Side-chain swaps in an antibody against LigA

A methionine on a loop of LigA, a protein from Actinomycetes, meets both chains of the starting antibody Fv. Around it lies a site made mostly of loops, with a few strand residues.

Target sequence: MWHASMEVNMAVRFRLGSYTPVEGDPLGRSSVGFFPRMTEEEAWKAGRGCWKMSAEKLPRVRFALVVAEGAVRAVAEVTDFTAHGDRVALEGSLLGAGHPMYDAYIGQPDPVDNGSMNPVGYVALPEEQQFLMRACACGCGATSERDFLPGHETRAIMDRVREHFDGNPLKFVQWIDNTLASAAIVSGRQPS

Starting design: VH: EVQLVQSGAEVKKPGESLKISCKGSGYRFDYYAIGWVRQMPGKGLEWMGYIYPFDSETRYSEKFKVQVTISADKSISTAYLQWSSLKASDTAMYYCARNSEPEYQFGPLDVWGQGTLVTVSS VL: DIVMTQTPLSLSVTPGQPASISCRSSQSLVDDNGLTSLHWYLQKPGQSPQLLIYEASNRFSGVPDRFSGSGSGTDFTLKISRVEAEDVGVYYCMQNYRLPLTFGQGTKVEIK

Structure prediction before any mutation:
């Protein structure tokens, strides 16, 4: 009997160290790290990169917390990431008052409490559930942090191939090609 | 070339003070934490603590935090380990070593000094 | 504190033969990023320790490919495929998952 693996979405937490001037920074910054009276924008800019991060977990991260001196200094929604050698930087939108993630965590103690020296940590946060879980698009009835549970992309495709194309992937591929050609013909009258 | 060069061997009596040094070259000294490691005669390696030279942030192993002081002078790229009152049990080889990652991401100790032998005897 | 336990504590090897050293930690050294905070050092006679393997399996710059590391969680192995005279010394595993950093007891490797 086969069972789909269920993975929980996690927020990422970056812990800032001491203020440090930098030169040649990949993000064009003049400094990193914490300084007193740092704004939330400054904390996000300092904390969003550049870090060694899990390639497996990175695509599942939707929210990021920047921590300094034991307290959450910024909360952001992650929209993308960029590679910088063996490190990454997150792109995102800084959150503000009224957002459930911001309201729950800004100014609060660091929610990652595993004792690890690594400044990059991951934590499942209850407030995140309303944003991340959705029905798996394969139609299985399970929930997922992405459009599909792992491996259910192929299952969804093969279910359609079985249902509509006699289990023959070639018929499916040909149907796609013909459908795209027909759409072009309707719009622009193309020879075949 | 990245190097850590330590001060020379010391022979001391119990109760005396001592400050040994570790000078870094070939890299941004103030960006990389410097750790201190003790090796008692015929024994293994023991981590004592570290300093981040840029702001002198220090962390100590519980065993050593009352025994020694770790400090740095980033203007001369030098870290220090010092005792206010040596004991015979402080007889050991002492190494400084650099954390491989700059700033805030912690890596292994990738560059080591040559060691400073401290002998404490009456 | 994380206790690091090495076996054997002493190993006598015929030149050209393989050697294998085990290290066990009292807790998992794999962090949430999948990084394994386990490193191997060699201290040759009369010398300071030198880094051989970092993050369980990566050879440090300049380390011969006869050295390899493996393992996960709490059980780790350093292998030397063909021991040479220059490989004699004491091998240490070390964890930097959390403070304090801790080393194994060391494994003395000799040529017989």
């Amino acid at each position: 009997m086969w069972h789909a693996s269920m993975e929980v979405n996690m927020a990422v937490r970056f812990r800032l160290g001491s203020y440090t001037p930098v030169e040649g920074d990949p993000l064009g910054r003049s400094s990193v790290g914490f300084f007193p009276r740092m704004t939330e924008e400054e904390a996000w800019k300092a904390g969003r990169g550049c870090w060694k991060m899990s390639a497996e977990k990175l695509p599942r991260v939707r929210f990021a917390l920047v921590v300094a001196e034991g307290a959450v200094r910024a909360v952001a929604e992650v929209t993308d990431f960029t590679a910088h050698g063996d490190r990454v930087a997150l792109e995102g939108s800084l959150l503000g008052a009224g957002h459930p993630m911001y309201d729950a965590y800004i100014g609060q103690p660091d929610p990652v409490d595993n004792g690890s020296m690594n400044p990059v940590g991951y934590v499942a946060l209850p407030e995140e559930q309303q944003f991340l879980m959705r029905a798996c698009a394969c139609g299985c009835g399970a929930t997922s942090e992405r459009d599909f549970l792992p491996g259910h992309e192929t299952r969804a495709i093969m279910d359609r191939v079985r249902e509509h194309f006699d289990g023959n992937p070639l018929k499916f591929v040909q149907w796609i090609d013909n459908t795209l050609a027909s759409a072009a013909i309707v719009s622009g009258r193309q020879p075949s | 070339e990245v190097q850590l060069v330590q001060s020379g061997a010391e022979v001391k009596k119990p109760g005396e003070s001592l400050k040994i040094s570790c000078k870094g070259s070939g890299y941004r000294f103030d960006y990389y934490a410097i750790g201190w490691v003790r090796q008692m005669p015929g024994k293994g390696l023991e981590w004592m603590g570290y300093i981040y030279p840029f702001d002198s942030e220090t962390r100590y192993s519980e065993k050593f935090k009352v025994q020694v002081t770790i400090s740095a002078d980033k203007s001369i790229s030098t870290a220090y380990l010092q005792w206010s009152s040596l004991k015979a049990s402080d007889t050991a080889m002492y190494y400084c070593a650099r954390n491989s990652e700059p700033e805030y991401q912690f890596g292994p100790l990738d560059v080591w000094g040559q060691g400073t032998l401290v002998t404490v005897s009456s | 504190d994380i206790v690091m336990t090495q076996t054997p504590l002493s190993l006598s090897v015929t030149p050209g033969q393989p050697a294998s050293i085990s290290c066990r930690s009292s807790q998992s050294l794999v962090d949430d990023n999948g990084l394994t905070s386990l490193h191997w050092y060699l201290q040759k006679p009369g010398q300071s320790p030198q880094l051989l393997i970092y993050e369980a399996s990566n050879r440090f710059s300049g380390v011969p490919d006869r050295f390899s590391g493996s393992g996960s969680g709490t059980d780790f192995t350093l292998k030397i495929s063909r021991v040479e005279a220059e490989d004699v010394g004491v091998y240490y595993c070390m964890q930097n998952y959390r403070l304090p950093l801790t080393f194994g007891q060391g494994t003395k490797v000799e040529i017989k």

All structures and binding effects here come from computation, not measurement. Antibody residues are marked heavy or light, and unmarked residues are the target's. Numbering runs sequentially along each chain.

1. Would light Y97L be a gain or a loss for binding? A predicted loss. This CDR-L3 position keeps its backbone hydrogen bond to M117, but leucine gives up the tyrosine's packing against S116. The broad ring probably supplies useful contact.

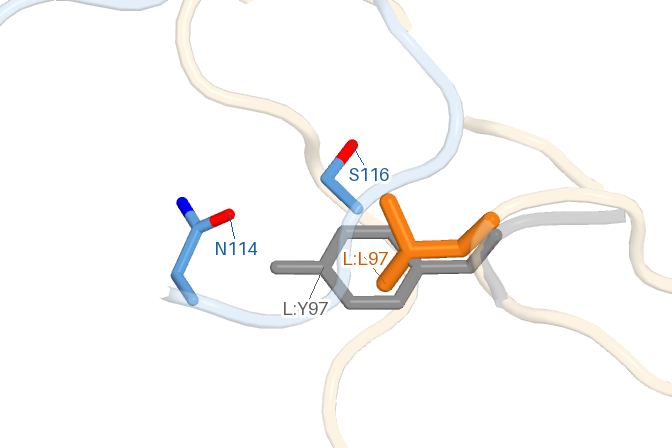
Light Y97L near target N114 and S116, with the old side chain gray, the new one orange and target residues blue. Each close-up shows one of several predicted models, with close polar atoms joined by dashes; a bond that most other predictions lack is treated as absent in the text.

2. Is the heavy Q105M variant a stronger or weaker binder than the best design so far? Neither; it is modelled as about equivalent. In CDR-H3, glutamine rests against W51 and hydrogen-bonds to R87. Methionine lies against M117 instead, while heavy F106 reaches P119, apparently an even trade.

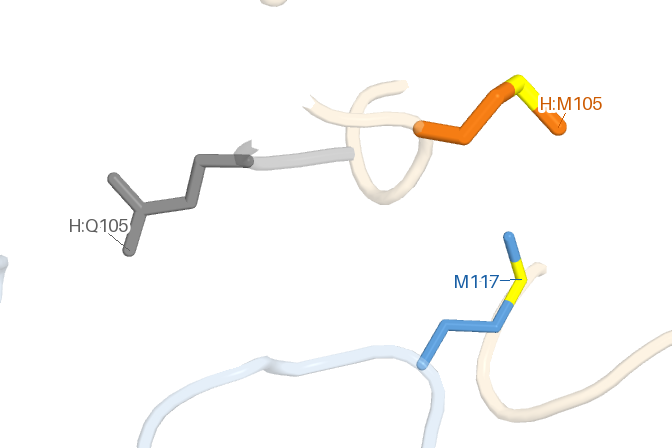
Heavy Q105M beside target M117, with the old binder overlaid on the new pose.

3. Is binding lower or higher after heavy E101S? Essentially the same, by prediction. Serine forfeits this CDR-H3 residue's salt bridges to K52 and R87 and finds no lasting partner. Those charge pairs may barely repay the cost of shedding water.

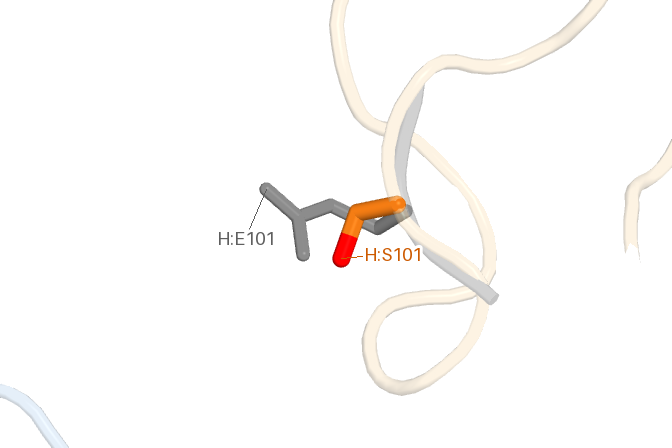
Heavy E101S, with the old binder overlaid on the new pose and no target residue near enough to draw.

4. Heavy Q105G: good idea or bad for binding? Neither, really; computed binding holds steady. Removing the side chain loses W51 and R87, while heavy F106 again picks up P119. The glutamine seems dispensable.

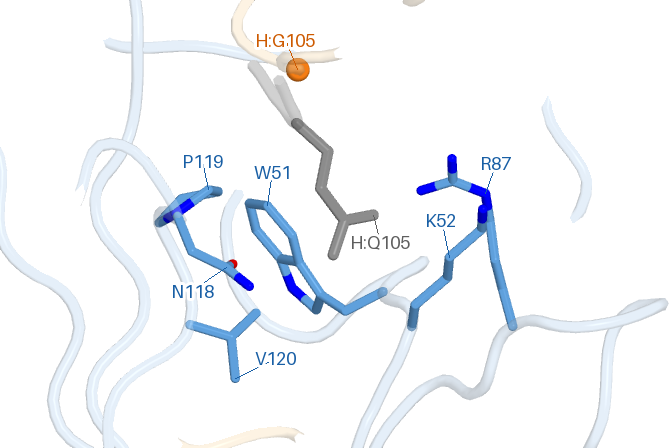
Heavy Q105G among target W51, R87 and P119.

5. Does light D32Y make the antibody less sticky? No, it is predicted to be about equally sticky. The larger CDR-L1 side chain lies against M10, K57 and Y122 and hydrogen-bonds to the V8 backbone. Neighbouring light N33 lets go of V120, possibly cancelling the benefit.

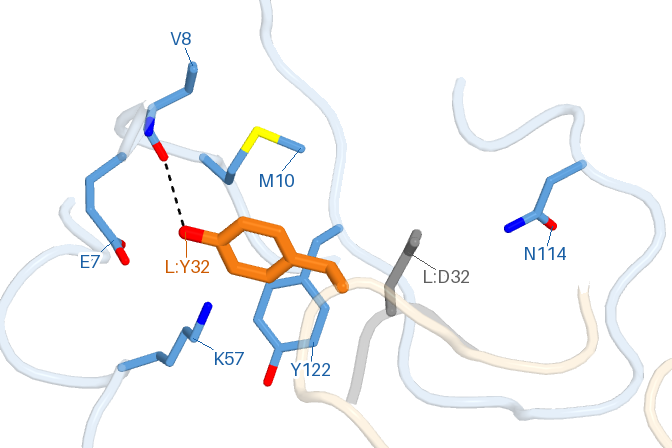
Light D32Y near target V8, M10, K57 and Y122.

6. Before heavy Y52D goes on an order sheet, does it hurt binding? No, it is essentially neutral in the model. The CDR-H2 tyrosine leans on S18 and hydrogen-bonds to T20. Aspartate hydrogen-bonds to S18 instead, which may preserve enough grip on this loop.

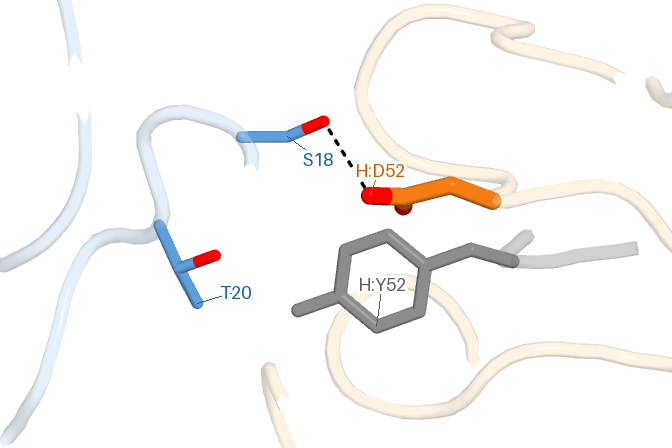
Heavy Y52D beside target S18 and T20.

7. Would light N33H be a gain or a loss? Neither one, as computed. Asparagine's hydrogen bonds to S54, V120 and Y122 give way to ring packing against M10, K57 and Y122 and a backbone bond to K57. Light D32 loses its own hold on K57 and Y122, so CDR-L1 seems mostly to redistribute its contacts.

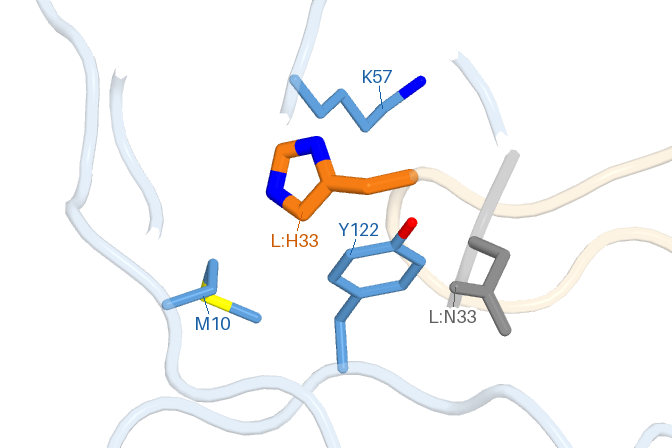
Light N33H near target M10, K57 and Y122, with the old binder overlaid on the new pose.

8. Does heavy Q105N + light D31N give a stronger binder or a weaker one? A stronger one, by prediction, and both swaps carry forward. The shorter heavy N105 leaves W51 and R87 and only grazes M117. Light N31, now neutral and able to donate hydrogen bonds, bonds to S116 and rests against N118, the aspartate's former partner. Heavy E103 also settles against T20 and V32. Neither swap is tested alone, so the credit cannot be divided.

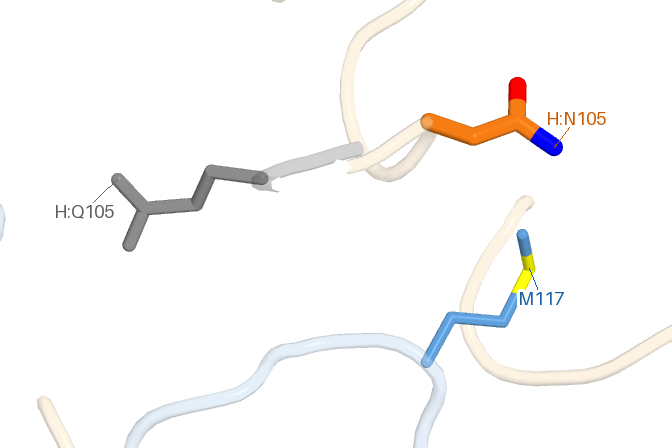
Heavy Q105N near target M117, with the old binder overlaid on the new pose.

9. Is binding lower or higher after heavy Y52Q + heavy E103F? Far lower, the model predicts. Glutamine holds neither S18 nor T20, both of which the tyrosine engages. In CDR-H3, phenylalanine keeps the glutamate's contacts with T20 and V32 and adds V22. The lost CDR-H2 grip is the likelier cause, though this candidate alone cannot establish that.

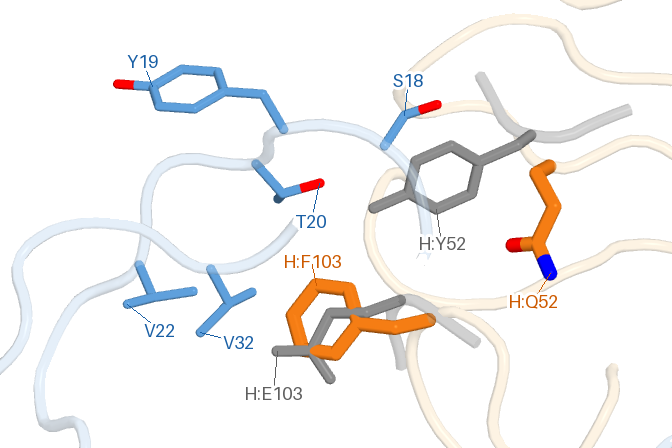
Heavy Y52Q + heavy E103F near target S18, T20, V22 and V32.

10. Heavy D55E + light N31G: good idea or bad? Neither; predicted affinity hardly moves. The longer CDR-H2 acid touches S18 without the former hydrogen bond, while glycine drops the S116 bond and merely brushes N118. New contacts from light N33 to S54 and N118 may compensate.

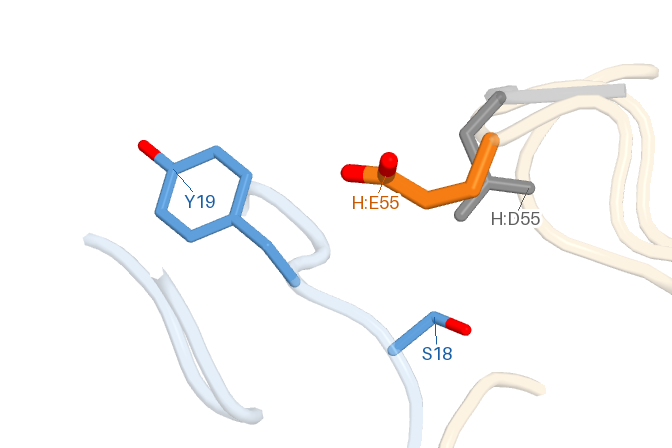
Heavy D55E beside target S18 and Y19.

11. With heavy F106I + light N33D, does the antibody become less sticky? Yes, it is expected to. The CDR-H3 phenylalanine spans M117, N118 and P119, whereas isoleucine reaches only M117. Light D33 shifts from K52 and V120 to M53, S54 and Y122, and its neighbours lose hydrogen bonds to S116 and Y122. Either the missing ring or the rearranged CDR-L1 contacts could be responsible.

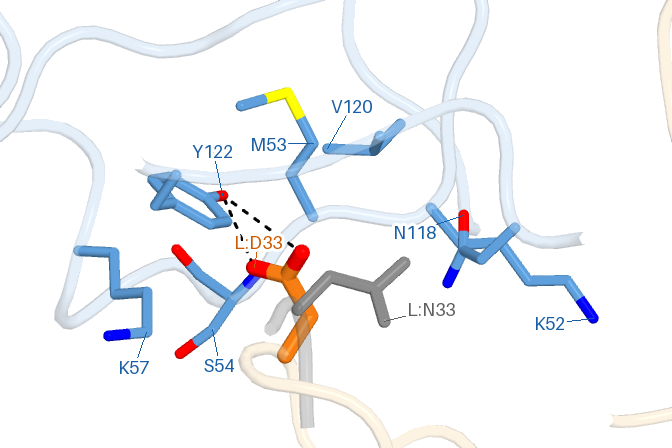
Light N33D among target K52, M53, S54, V120 and Y122.

12. Before anyone orders light N31G + light Y97L, does the pair hurt? Yes, computed binding suffers. Both positions release S116, one losing a hydrogen bond and the other its ring packing. The leucine is the stronger suspect, since it hurts alone in candidate 1, while the glycine is tolerated in candidate 10.

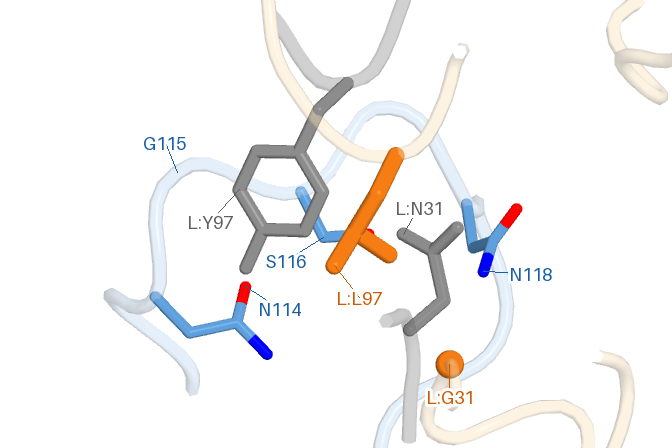
Light N31G + light Y97L near target N114, G115, S116 and N118.

13. Would light D32E + light L101F be a gain or a loss? A large predicted loss. Glutamate hydrogen-bonds to N114, S116 and N118 in place of K57 and Y122. The CDR-L3 phenylalanine touches M117, as leucine does. Meanwhile heavy Y52 and heavy E57 lose S18, and heavy F106 loses N118. The added light-chain bulk may unseat the heavy chain, but neither swap is isolated.

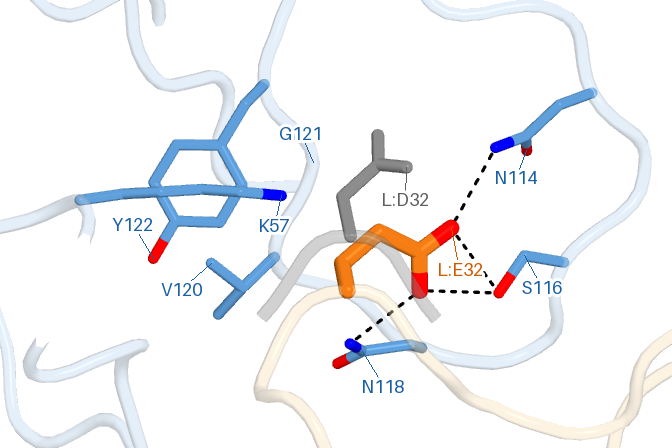
Light D32E among target K57, N114, S116, N118 and Y122.

14. Is heavy E101L + heavy Y104Q a stronger or weaker binder than the best design so far? Neither; predicted binding is comparable. Leucine abandons the salt bridges to K52 and R87. Glutamine replaces the ring's packing against L16 and G17 with hydrogen bonds to the G17 and G33 backbones, keeps W51 and adds V32. Polar contacts can apparently stand in for this ring.

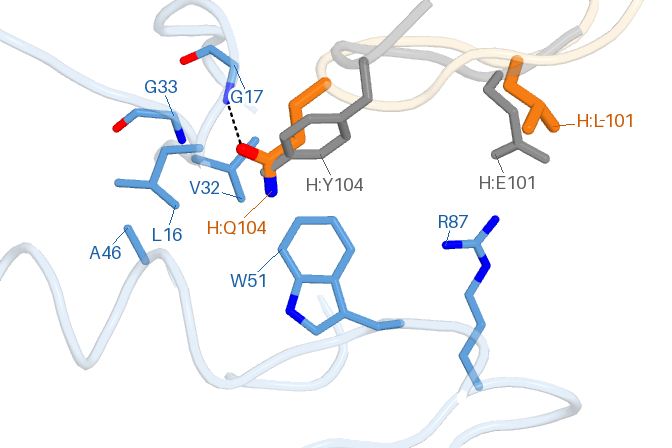
Heavy E101L + heavy Y104Q near target G17, V32, G33, W51 and R87.

15. Is binding lower or higher after heavy Y52Q + heavy N105G? Much lower, as modelled. Glutamine loses the T20 hydrogen bond and scarcely reaches S18, while glycine, like the asparagine it replaces, only skims M117. Heavy Y52Q is common to this drop and that of candidate 9, although glycine could also loosen CDR-H3.

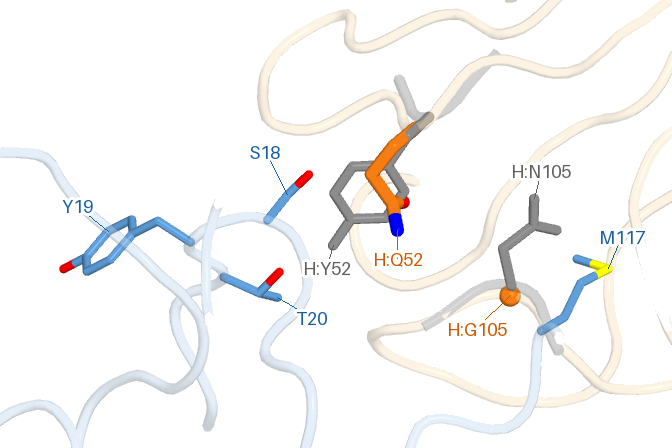
Heavy Y52Q + heavy N105G near target S18, Y19, T20 and M117.

16. Heavy E103F alone: good idea or bad? Good; predicted affinity rises, and the swap is kept. The ring retains T20 and V32 and adds V22, while heavy Y104 gains V32 and G33. A patch lined with valines plausibly suits phenylalanine better than a charged glutamate. This also singles out heavy Y52Q as the damaging swap in candidate 9.

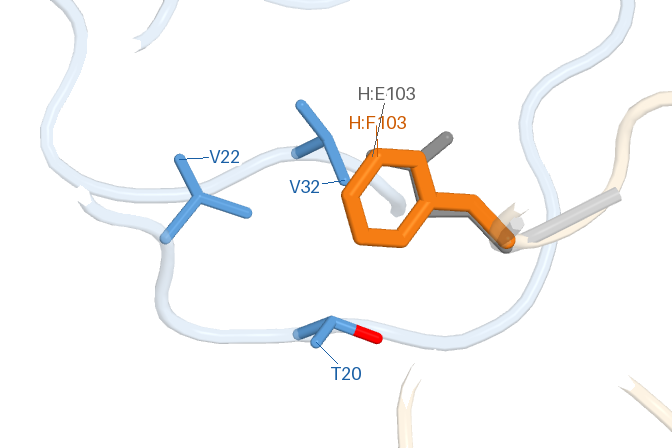
Heavy E103F against target T20, V22 and V32.

The best design overall is candidate 16, carrying heavy E103F + heavy Q105N + light D31N. It is predicted to bind far better than the start.

Final design: VH: EVQLVQSGAEVKKPGESLKISCKGSGYRFDYYAIGWVRQMPGKGLEWMGYIYPFDSETRYSEKFKVQVTISADKSISTAYLQWSSLKASDTAMYYCARNSEPFYNFGPLDVWGQGTLVTVSS VL: DIVMTQTPLSLSVTPGQPASISCRSSQSLVNDNGLTSLHWYLQKPGQSPQLLIYEASNRFSGVPDRFSGSGSGTDFTLKISRVEAEDVGVYYCMQNYRLPLTFGQGTKVEIK

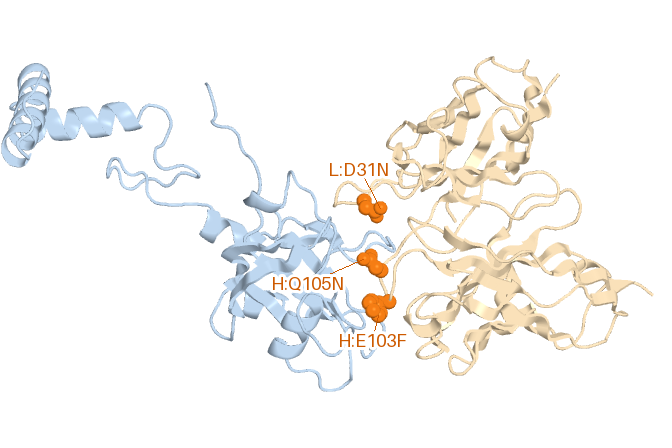
The whole final complex, with the target pale blue, the binder pale orange and side chains that differ from the start as orange spheres.

What does this target want from a binder? The predictions favor a hold on two regions. Around S18, T20, V22 and V32, they favor an aromatic ring at heavy 103, beside the packing from heavy Y31 and heavy F54. Heavy 52 appears to need a side chain that keeps a hydrogen bond to the loop: tyrosine does, as does aspartate in the starting design, but glutamine does not.

Around S116 to P119, they favor keeping the rings of light Y97 and, less certainly, heavy F106, with light L99 and light L101 against M117. Asparagines at light 31 and heavy 105 help as a pair, whereas the salt bridges from heavy 101 look optional. The swaps to avoid are heavy Y52Q, light Y97L, and the pairs heavy F106I + light N33D and light D32E + light L101F.